# Mutational analysis of a minibinder against a bacterial GxxExxY protein

An arginine on a helix of the target, a bacterial GxxExxY protein, meets the starting binder in two ways: nonpolar side chains lie against it, and an aspartate pairs with its charge. The binder has 68 residues and engages the site with two helices.

Target sequence: MAGDYDNRGGYNRHHRGGYGGHHGGRHGGHSGNRRPGGQLDELDPALTELSRRVIGCAIEVHKELGPGYPLEVYKKSLQIELKAEEIPFKADHPFEVEFDGEIVGTVTADLFIGDRFLVGIMAEHMEIGTQPRSELRAKLRAADFELGLIINFGERRLKDGLVRVLNPDKLRELRGEVDEDEYEYVDEDEEETGEKAAAGAESESDTEE

Starting binder sequence: QEEELSPREQALQRLFEEFLDKMHDAYEELRERFKATTPADFEARRAARRERFAALDEELQAAIAAQQ

A model of the two together, with the target as the first chain:
Amino acid sequence: MAGDYDNRGGYNRHHRGGYGGHHGGRHGGHSGNRRPGGQLDELDPALTELSRRVIGCAIEVHKELGPGYPLEVYKKSLQIELKAEEIPFKADHPFEVEFDGEIVGTVTADLFIGDRFLVGIMAEHMEIGTQPRSELRAKLRAADFELGLIINFGERRLKDGLVRVLNPDKLRELRGEVDEDEYEYVDEDEEETGEKAAAGAESESDTEE
Amino acid sequence: QEEELSPREQALQRLFEEFLDKMHDAYEELRERFKATTPADFEARRAARRERFAALDEELQAAIAAQQ
């Protein structure tokens, strides 16, 4: 007897509210209290060392140029420094976005470093807000990586223009955790008015029977 | 619900920010010491930067390991 055609897409996600980020709340993270510090010791040390080498390249570019140039100046300059430091990278690298096994679009990383993490580059006079963070996090989900870095060369001090963005689903997968203990996601900085997403986990992964 | 960092997370964040400050200062010192006007000057400055980075990174890792 043929099973019914469950045309529900099997996203095979555990529904931990992975996409509850559509809440649109503002993140309360503030200058010195961004979440990246709390997740540092969960990452592969080689990955974190590579990210710090890239930050060193960005510091050199920022010291040499200062803020105020167009974005393309910093993108090209950072690539020159990465090459000089023999850090492998791909510029403007596309990643496919899939829905239900079909390719529905692409997202582009400004830099894809060492086949390990993504970089988004900005040259703005303002703090890195929720929109650039959400965009990079989506790219991390599409590319299946745990770490991204936003570098805003428009800040007077580069350290004020650095944000690490984590993909909590990938981190959970790498840890091998399957528990749904009350583990708040690493993106608790989404200052939303409630955690309604806590309930929505439903998967219909099964079949048969 | 504004989530504040735990004391450990705050300490790690301060260590990372100190690392960034030390890198800024070291790179500024190296730019002044190695006034790069020839290809050899640029290479000498890069080599010195790599050494400073390695030393600062080792210091950061040791400080992180000392956090309890």

All structures and effects described here are computed predictions, and none has been confirmed by experiment.

The arginine is target R52. Nearby, target I55, G56 and I59 form a nonpolar patch, and the site also includes acidic residues (E60, E64, E81, E85) and basic ones (K63, R157, K159, R164). Each variant is made from, and compared with, the working design, meaning the best binder up to that point. Mutations are always in the binder.

## 1. L60->F

L60, in helix 2, rests against target R52. Replacing it with phenylalanine is predicted to be strongly deleterious. F60 finds no stable partner, the binder shifts, and binder F53 also loses contact with target R52. The larger, rigid ring may fit poorly beside the arginine, and leucine is retained.

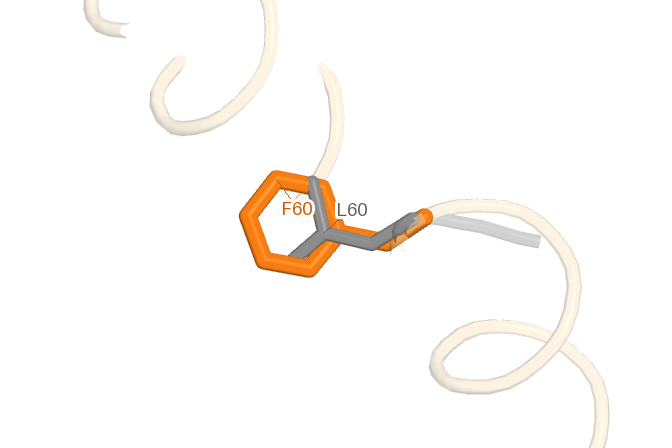
L60->F with the old binder overlaid on the new pose, the old side chain gray and the new one orange; target residues, blue in close-ups, are too distant to appear here. In every panel, a dashed line is a polar contact in that particular model; the description keeps to bonds found in a majority of the models.

## 2. R49->Q/Q61->T

In helix 2, R49 forms salt bridges with target E60, E81 and E85, while Q61 only grazes target R52. The predicted effect of the pair is strongly negative. The binder can no longer be placed with confidence, so new contacts cannot be assigned. Either mutation, or their combination, could be responsible, and neither is kept.

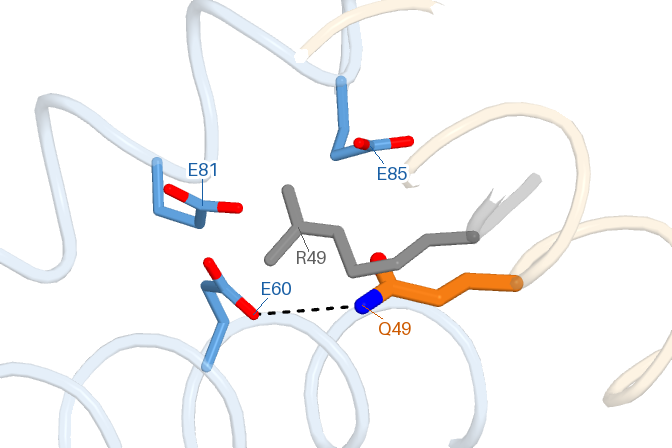
R49->Q with target E60, E81 and E85.

## 3. E9->Y

E9, in helix 1, lies against G38 in a target loop. Tyrosine here is predicted to be neutral. The binder shifts and Y9 meets target G37 instead, apparently trading one glycine contact for an equivalent one. The working design is unchanged.

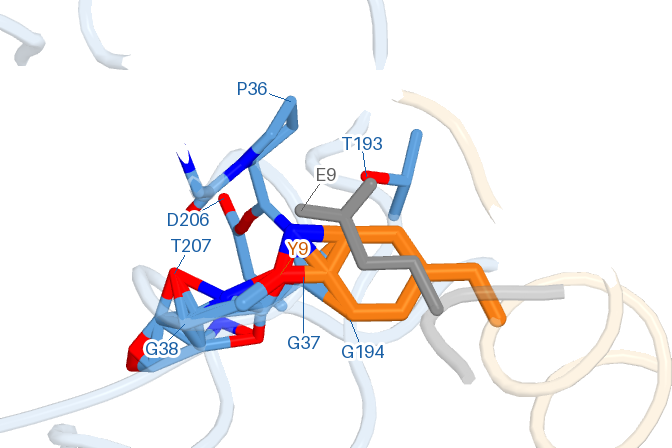
E9->Y with target residues including R35, P36, G37 and G38.

## 4. Q1->F

Q1 begins the binder's N-terminal loop and has no lasting contact with the target. Phenylalanine leaves predicted binding about the same and is not adopted. Although the pose changes, F1 also lacks a steady partner, so its ring probably has nothing to bury against.

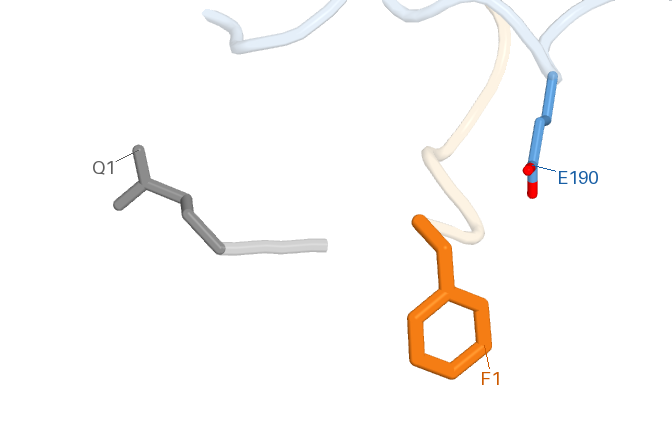
Q1->F near target E190, with the old binder overlaid on the new pose.

## 5. F19->Q/F53->R

F19 in helix 1 and F53 in helix 2 both lean on target R52, and F53 also touches target R53. The double mutation is predicted to diminish binding severely and is discarded. No reliable binding mode emerges. Aromatic rings pack well against arginine, so their loss, or the added positive charge, may be responsible; the two mutations cannot be separated here.

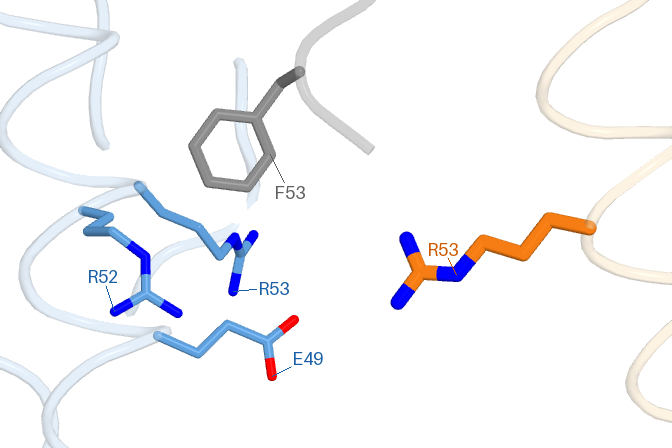
F53->R with target E49, R52 and R53, the variant overlaid on the earlier pose.

## 6. E9->Q

This mutation removes the charge of E9, which contacts target G38, while preserving its size. The predicted effect is negligible. Q9 brushes target G38, Q39 and E42, and in the adjusted pose binder R46 gains a salt bridge to target E85. As with tyrosine, the result suggests that charge matters little here. E9 stays.

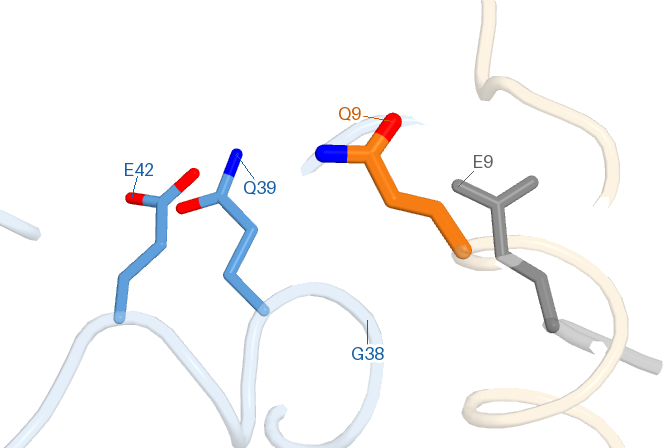
E9->Q with target G38, Q39 and E42.

## 7. M23->Y

M23, in helix 1, sits against target I59 in the nonpolar patch. Tyrosine is predicted to be highly deleterious. Y23 contacts target G56 instead of I59, and the binder is displaced. Flexible methionine likely conforms to this surface better than a bulky ring with a polar tip, and it remains in place.

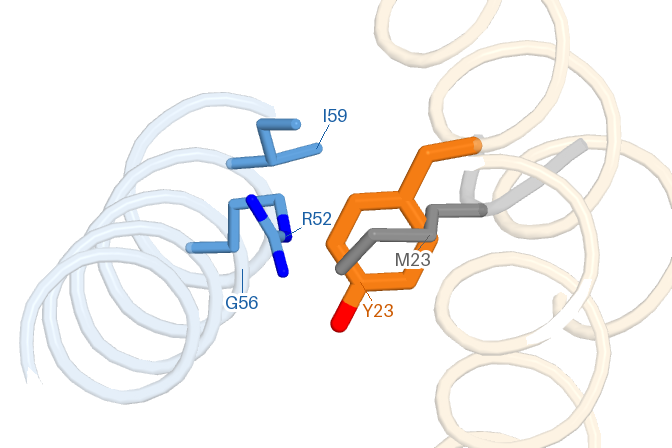
M23->Y with target R52, G56 and I59.

## 8. F19->R

F19, the helix 1 ring lying against target R52, becomes arginine. A large drop in binding is predicted, and the complex has no dependable pose. The mutation plausibly replaces favorable aromatic packing with repulsion between positive charges. F19 is retained.

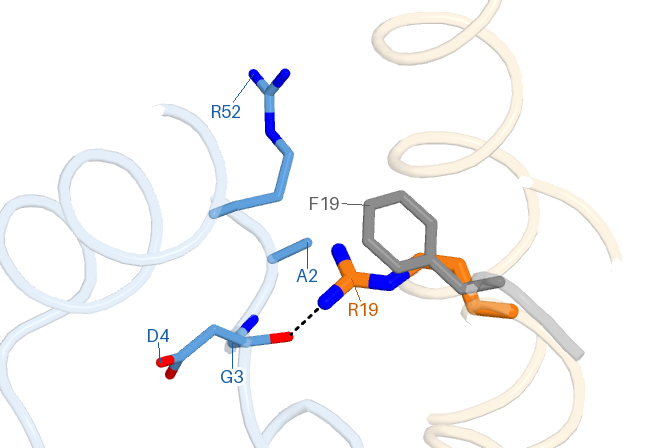
F19->R with target R52, A2, G3 and D4.

## 9. Y27->F/E28->Q

In helix 1, Y27 covers target G56, I59 and E60, and E28 forms a salt bridge with target K63. Together, the mutations are predicted to be beneficial. F27 keeps the same partners, Q28 lies against target K63 and hydrogen bonds to it, and a shift brings binder M23 onto target G56. Removing the hydroxyl may suit the largely nonpolar patch, but neither mutation is tested alone. This variant becomes the working design.

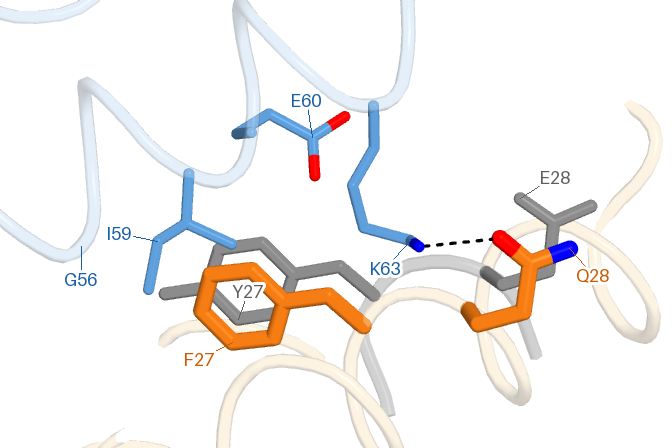
Y27->F/E28->Q with target G56, I59, E60 and K63.

## 10. F16->L/L20->F

Two helix 1 residues exchange identities: F16, which contacts target R52 and R164, and L20, which contacts target K159 and L162. The exchange is predicted to diminish binding. L16 scarcely reaches target R164, while F20 meets target R52 and I55 in place of leucine's partners. Moving the ring one helical turn probably leaves the target's strand residues less well covered. Neither mutation is kept.

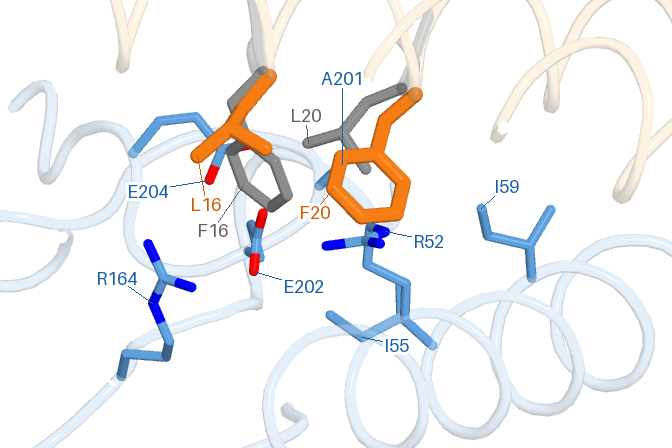
F16->L/L20->F with target residues including R52, I55, I59 and R164, the old binder overlaid on the new pose.

## 11. L5->M

L5, in the N-terminal loop, makes only glancing contact with target R35. Methionine is predicted to be neutral. Both M5 and binder E3 now rest on that arginine, but contacts between loops may be too mobile to contribute much. The mutation is not carried forward.

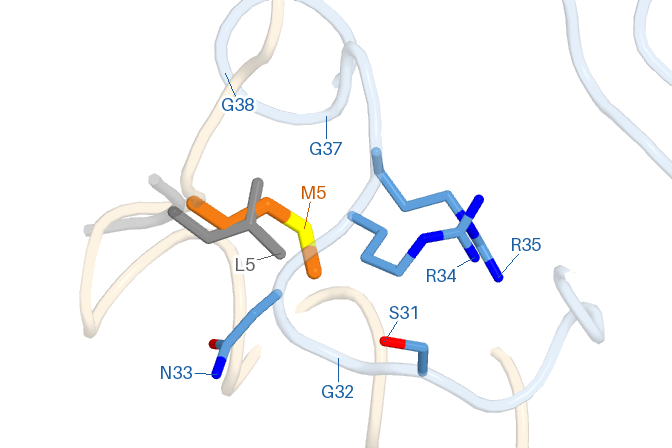
L5->M with target S31 to R35, G37 and G38.

## 12. Q13->E

Q13, in helix 1, lightly touches target L40. With glutamate, predicted binding is essentially unchanged. In a shifted pose, E13 forms a salt bridge with target R164, and binder R31 forms another with target E60. The cost of removing water from these charges may offset their attraction. Q13 stays.

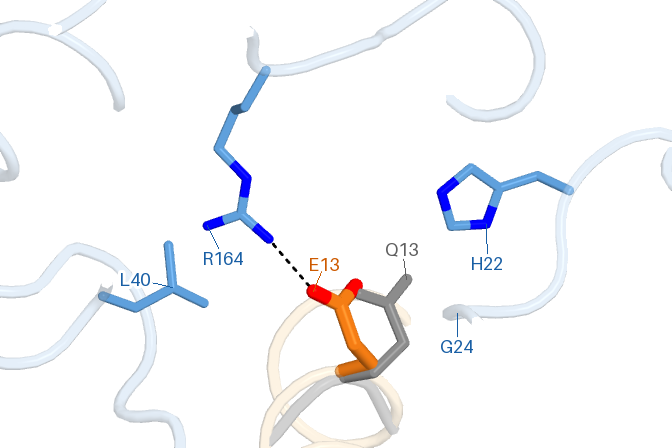
Q13->E with target residues including L40 and R164, the old binder overlaid on the new pose.

## 13. H24->M

H24, in helix 1, hydrogen bonds to target K63. Methionine is predicted to boost binding. M24 lies against target I59 and K159; as the binder resettles, its Q28 loses the hydrogen bond to target K63 and its F16 leaves target R52. Broader nonpolar packing, on the isoleucine and perhaps the lysine's aliphatic stem, appears to outweigh these losses. M24 joins F27 and Q28 in the working design.

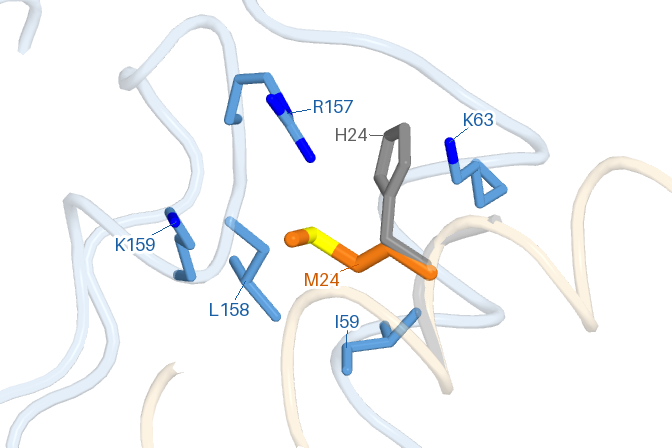
H24->M with target I59, K63, R157, L158 and K159, the old binder overlaid on the new pose.

## 14. E3->G/R50->W

Loop residue E3 touches target R35, while R50 in helix 2 pairs with target E85 and hydrogen bonds to the backbone of target A84. The predicted effect is negative. G3 has no stable contact, and W50 lies on target R53 instead. Loss of the polar anchor at position 50 is a plausible cause, although a contribution from glycine cannot be excluded. The variant is set aside.

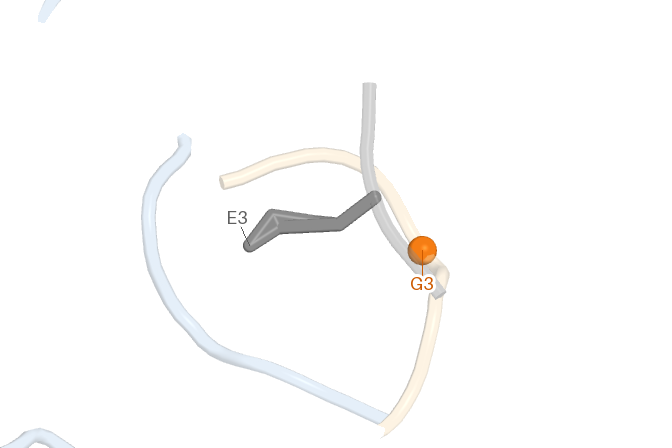
E3->G with the old binder overlaid on the new pose and no target residue near enough to show.

## 15. Q1->S/E4->G

In the N-terminal loop, Q1 now skims target R35, and E4 has no consistent partner. This pair is predicted to be neutral and is not adopted. The pose moves, but neither new residue holds the target, suggesting that these side chains contribute little.

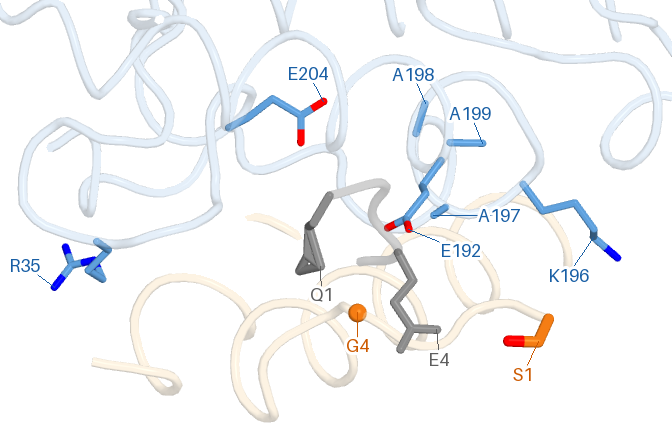
Q1->S/E4->G with target residues including R35, E192 and K196.

## 16. E4->G

E4, which makes no steady contact, is now mutated alone. No appreciable change in binding is predicted. G4 remains unengaged, and a new hydrogen bond between binder E9 and target Q39 brings no evident gain. The loop seems to tolerate added flexibility, and the working design stands.

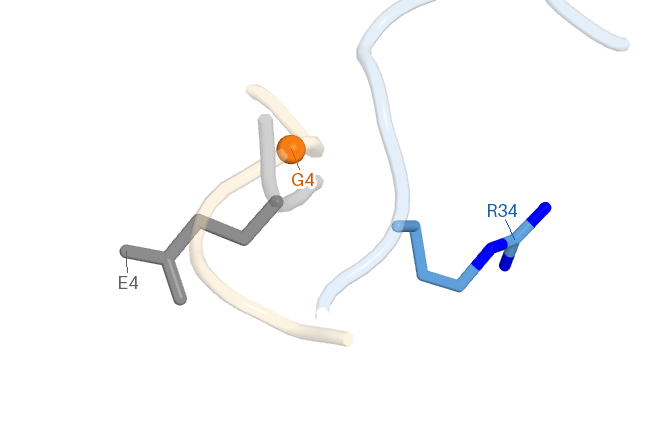
E4->G near target R34, with the old binder overlaid on the new pose.

## 17. L5->D/F53->W

L5 has no stable partner in the working design, whereas F53 lies against target R52 and R53. The combined predicted effect is neutral. D5 stays free, while W53 keeps the arginine contacts, reaches target E49 and hydrogen bonds to the backbone of target R52. Binder M23, however, loses target G56. Position 53 appears to accommodate a larger aromatic ring, but the variant is not taken forward.

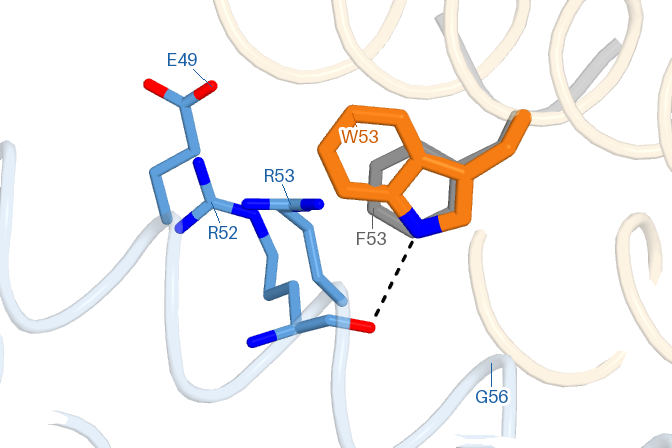
F53->W with target E49, R52, R53 and G56.

## 18. L5->M/R49->N

The unengaged L5 is mutated together with R49, the salt bridge partner of target E60, E81 and E85. The variant is predicted to be neutral and is not kept. M5 makes no lasting contact, and N49 hydrogen bonds to target E60. Binder F42, R46 and L60 gain contacts with target E64, E81 and R52, respectively, which may compensate for the lost salt bridges. Charge at position 49 thus seems dispensable in this background, and the contacts do not explain the contrast with variant 2.

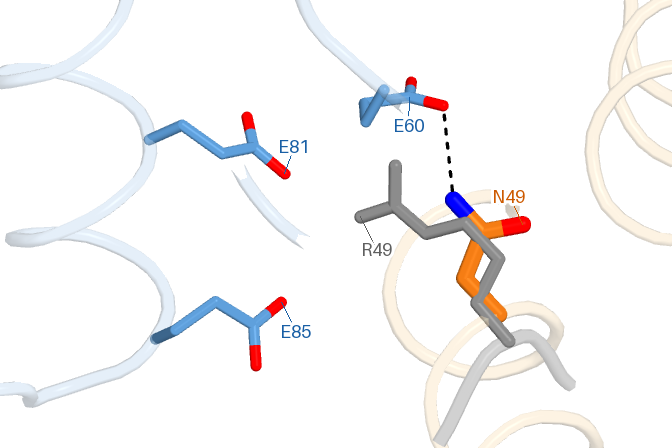
R49->N with target E60, E81 and E85.

## Final design and interface preferences

The best design overall is variant 13, which carries H24->M/Y27->F/E28->Q. It is predicted to bind better than the starting design, and its interface is modelled with confidence.

Final binder sequence: QEEELSPREQALQRLFEEFLDKMMDAFQELRERFKATTPADFEARRAARRERFAALDEELQAAIAAQQ

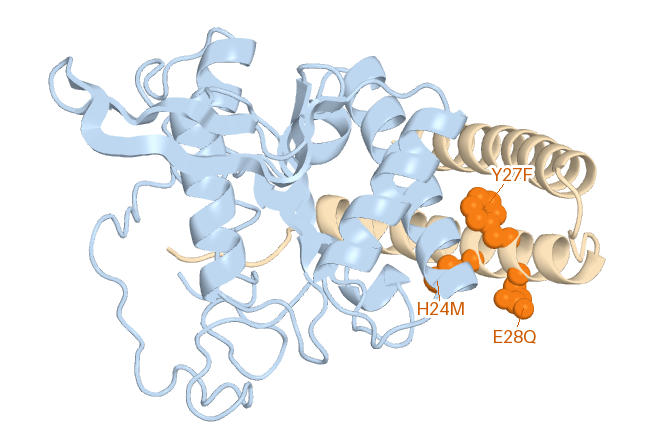
The final complex, with the target pale blue, the binder pale orange and the side chains changed by H24->M/Y27->F/E28->Q as orange spheres.

The predictions favor a nonpolar face on binder helix 1 over target G56 and I59, with flexible methionines at 23 and 24 and phenylalanine at 27. The benefit of M24 is isolated, whereas that of F27 is seen only together with Q28. Binder F16 and L20 extend this face toward target I55, K159, L162 and R164. Against target R52, the models favor aromatic rings, F19 and either phenylalanine or tryptophan at 53, with binder D57 supplying the countercharge.

Complementary charges surround this core. Binder D21 pairs with target R157 and K159, and binder R31, R45, R46, R49 and R50 face target E60, E64, E81 and E85. Most of these positions are untested, and asparagine is tolerated at 49 in one variant.

The predictions argue against larger rings at binder positions 23 and 60, arginine at 19, and exchanging residues 16 and 20. R49->Q, R50->W and F53->R also warrant caution, although each appears only within a deleterious pair. Changes at positions 1, 4, 5, 9 and 13 offer little predicted gain, even where they add contacts.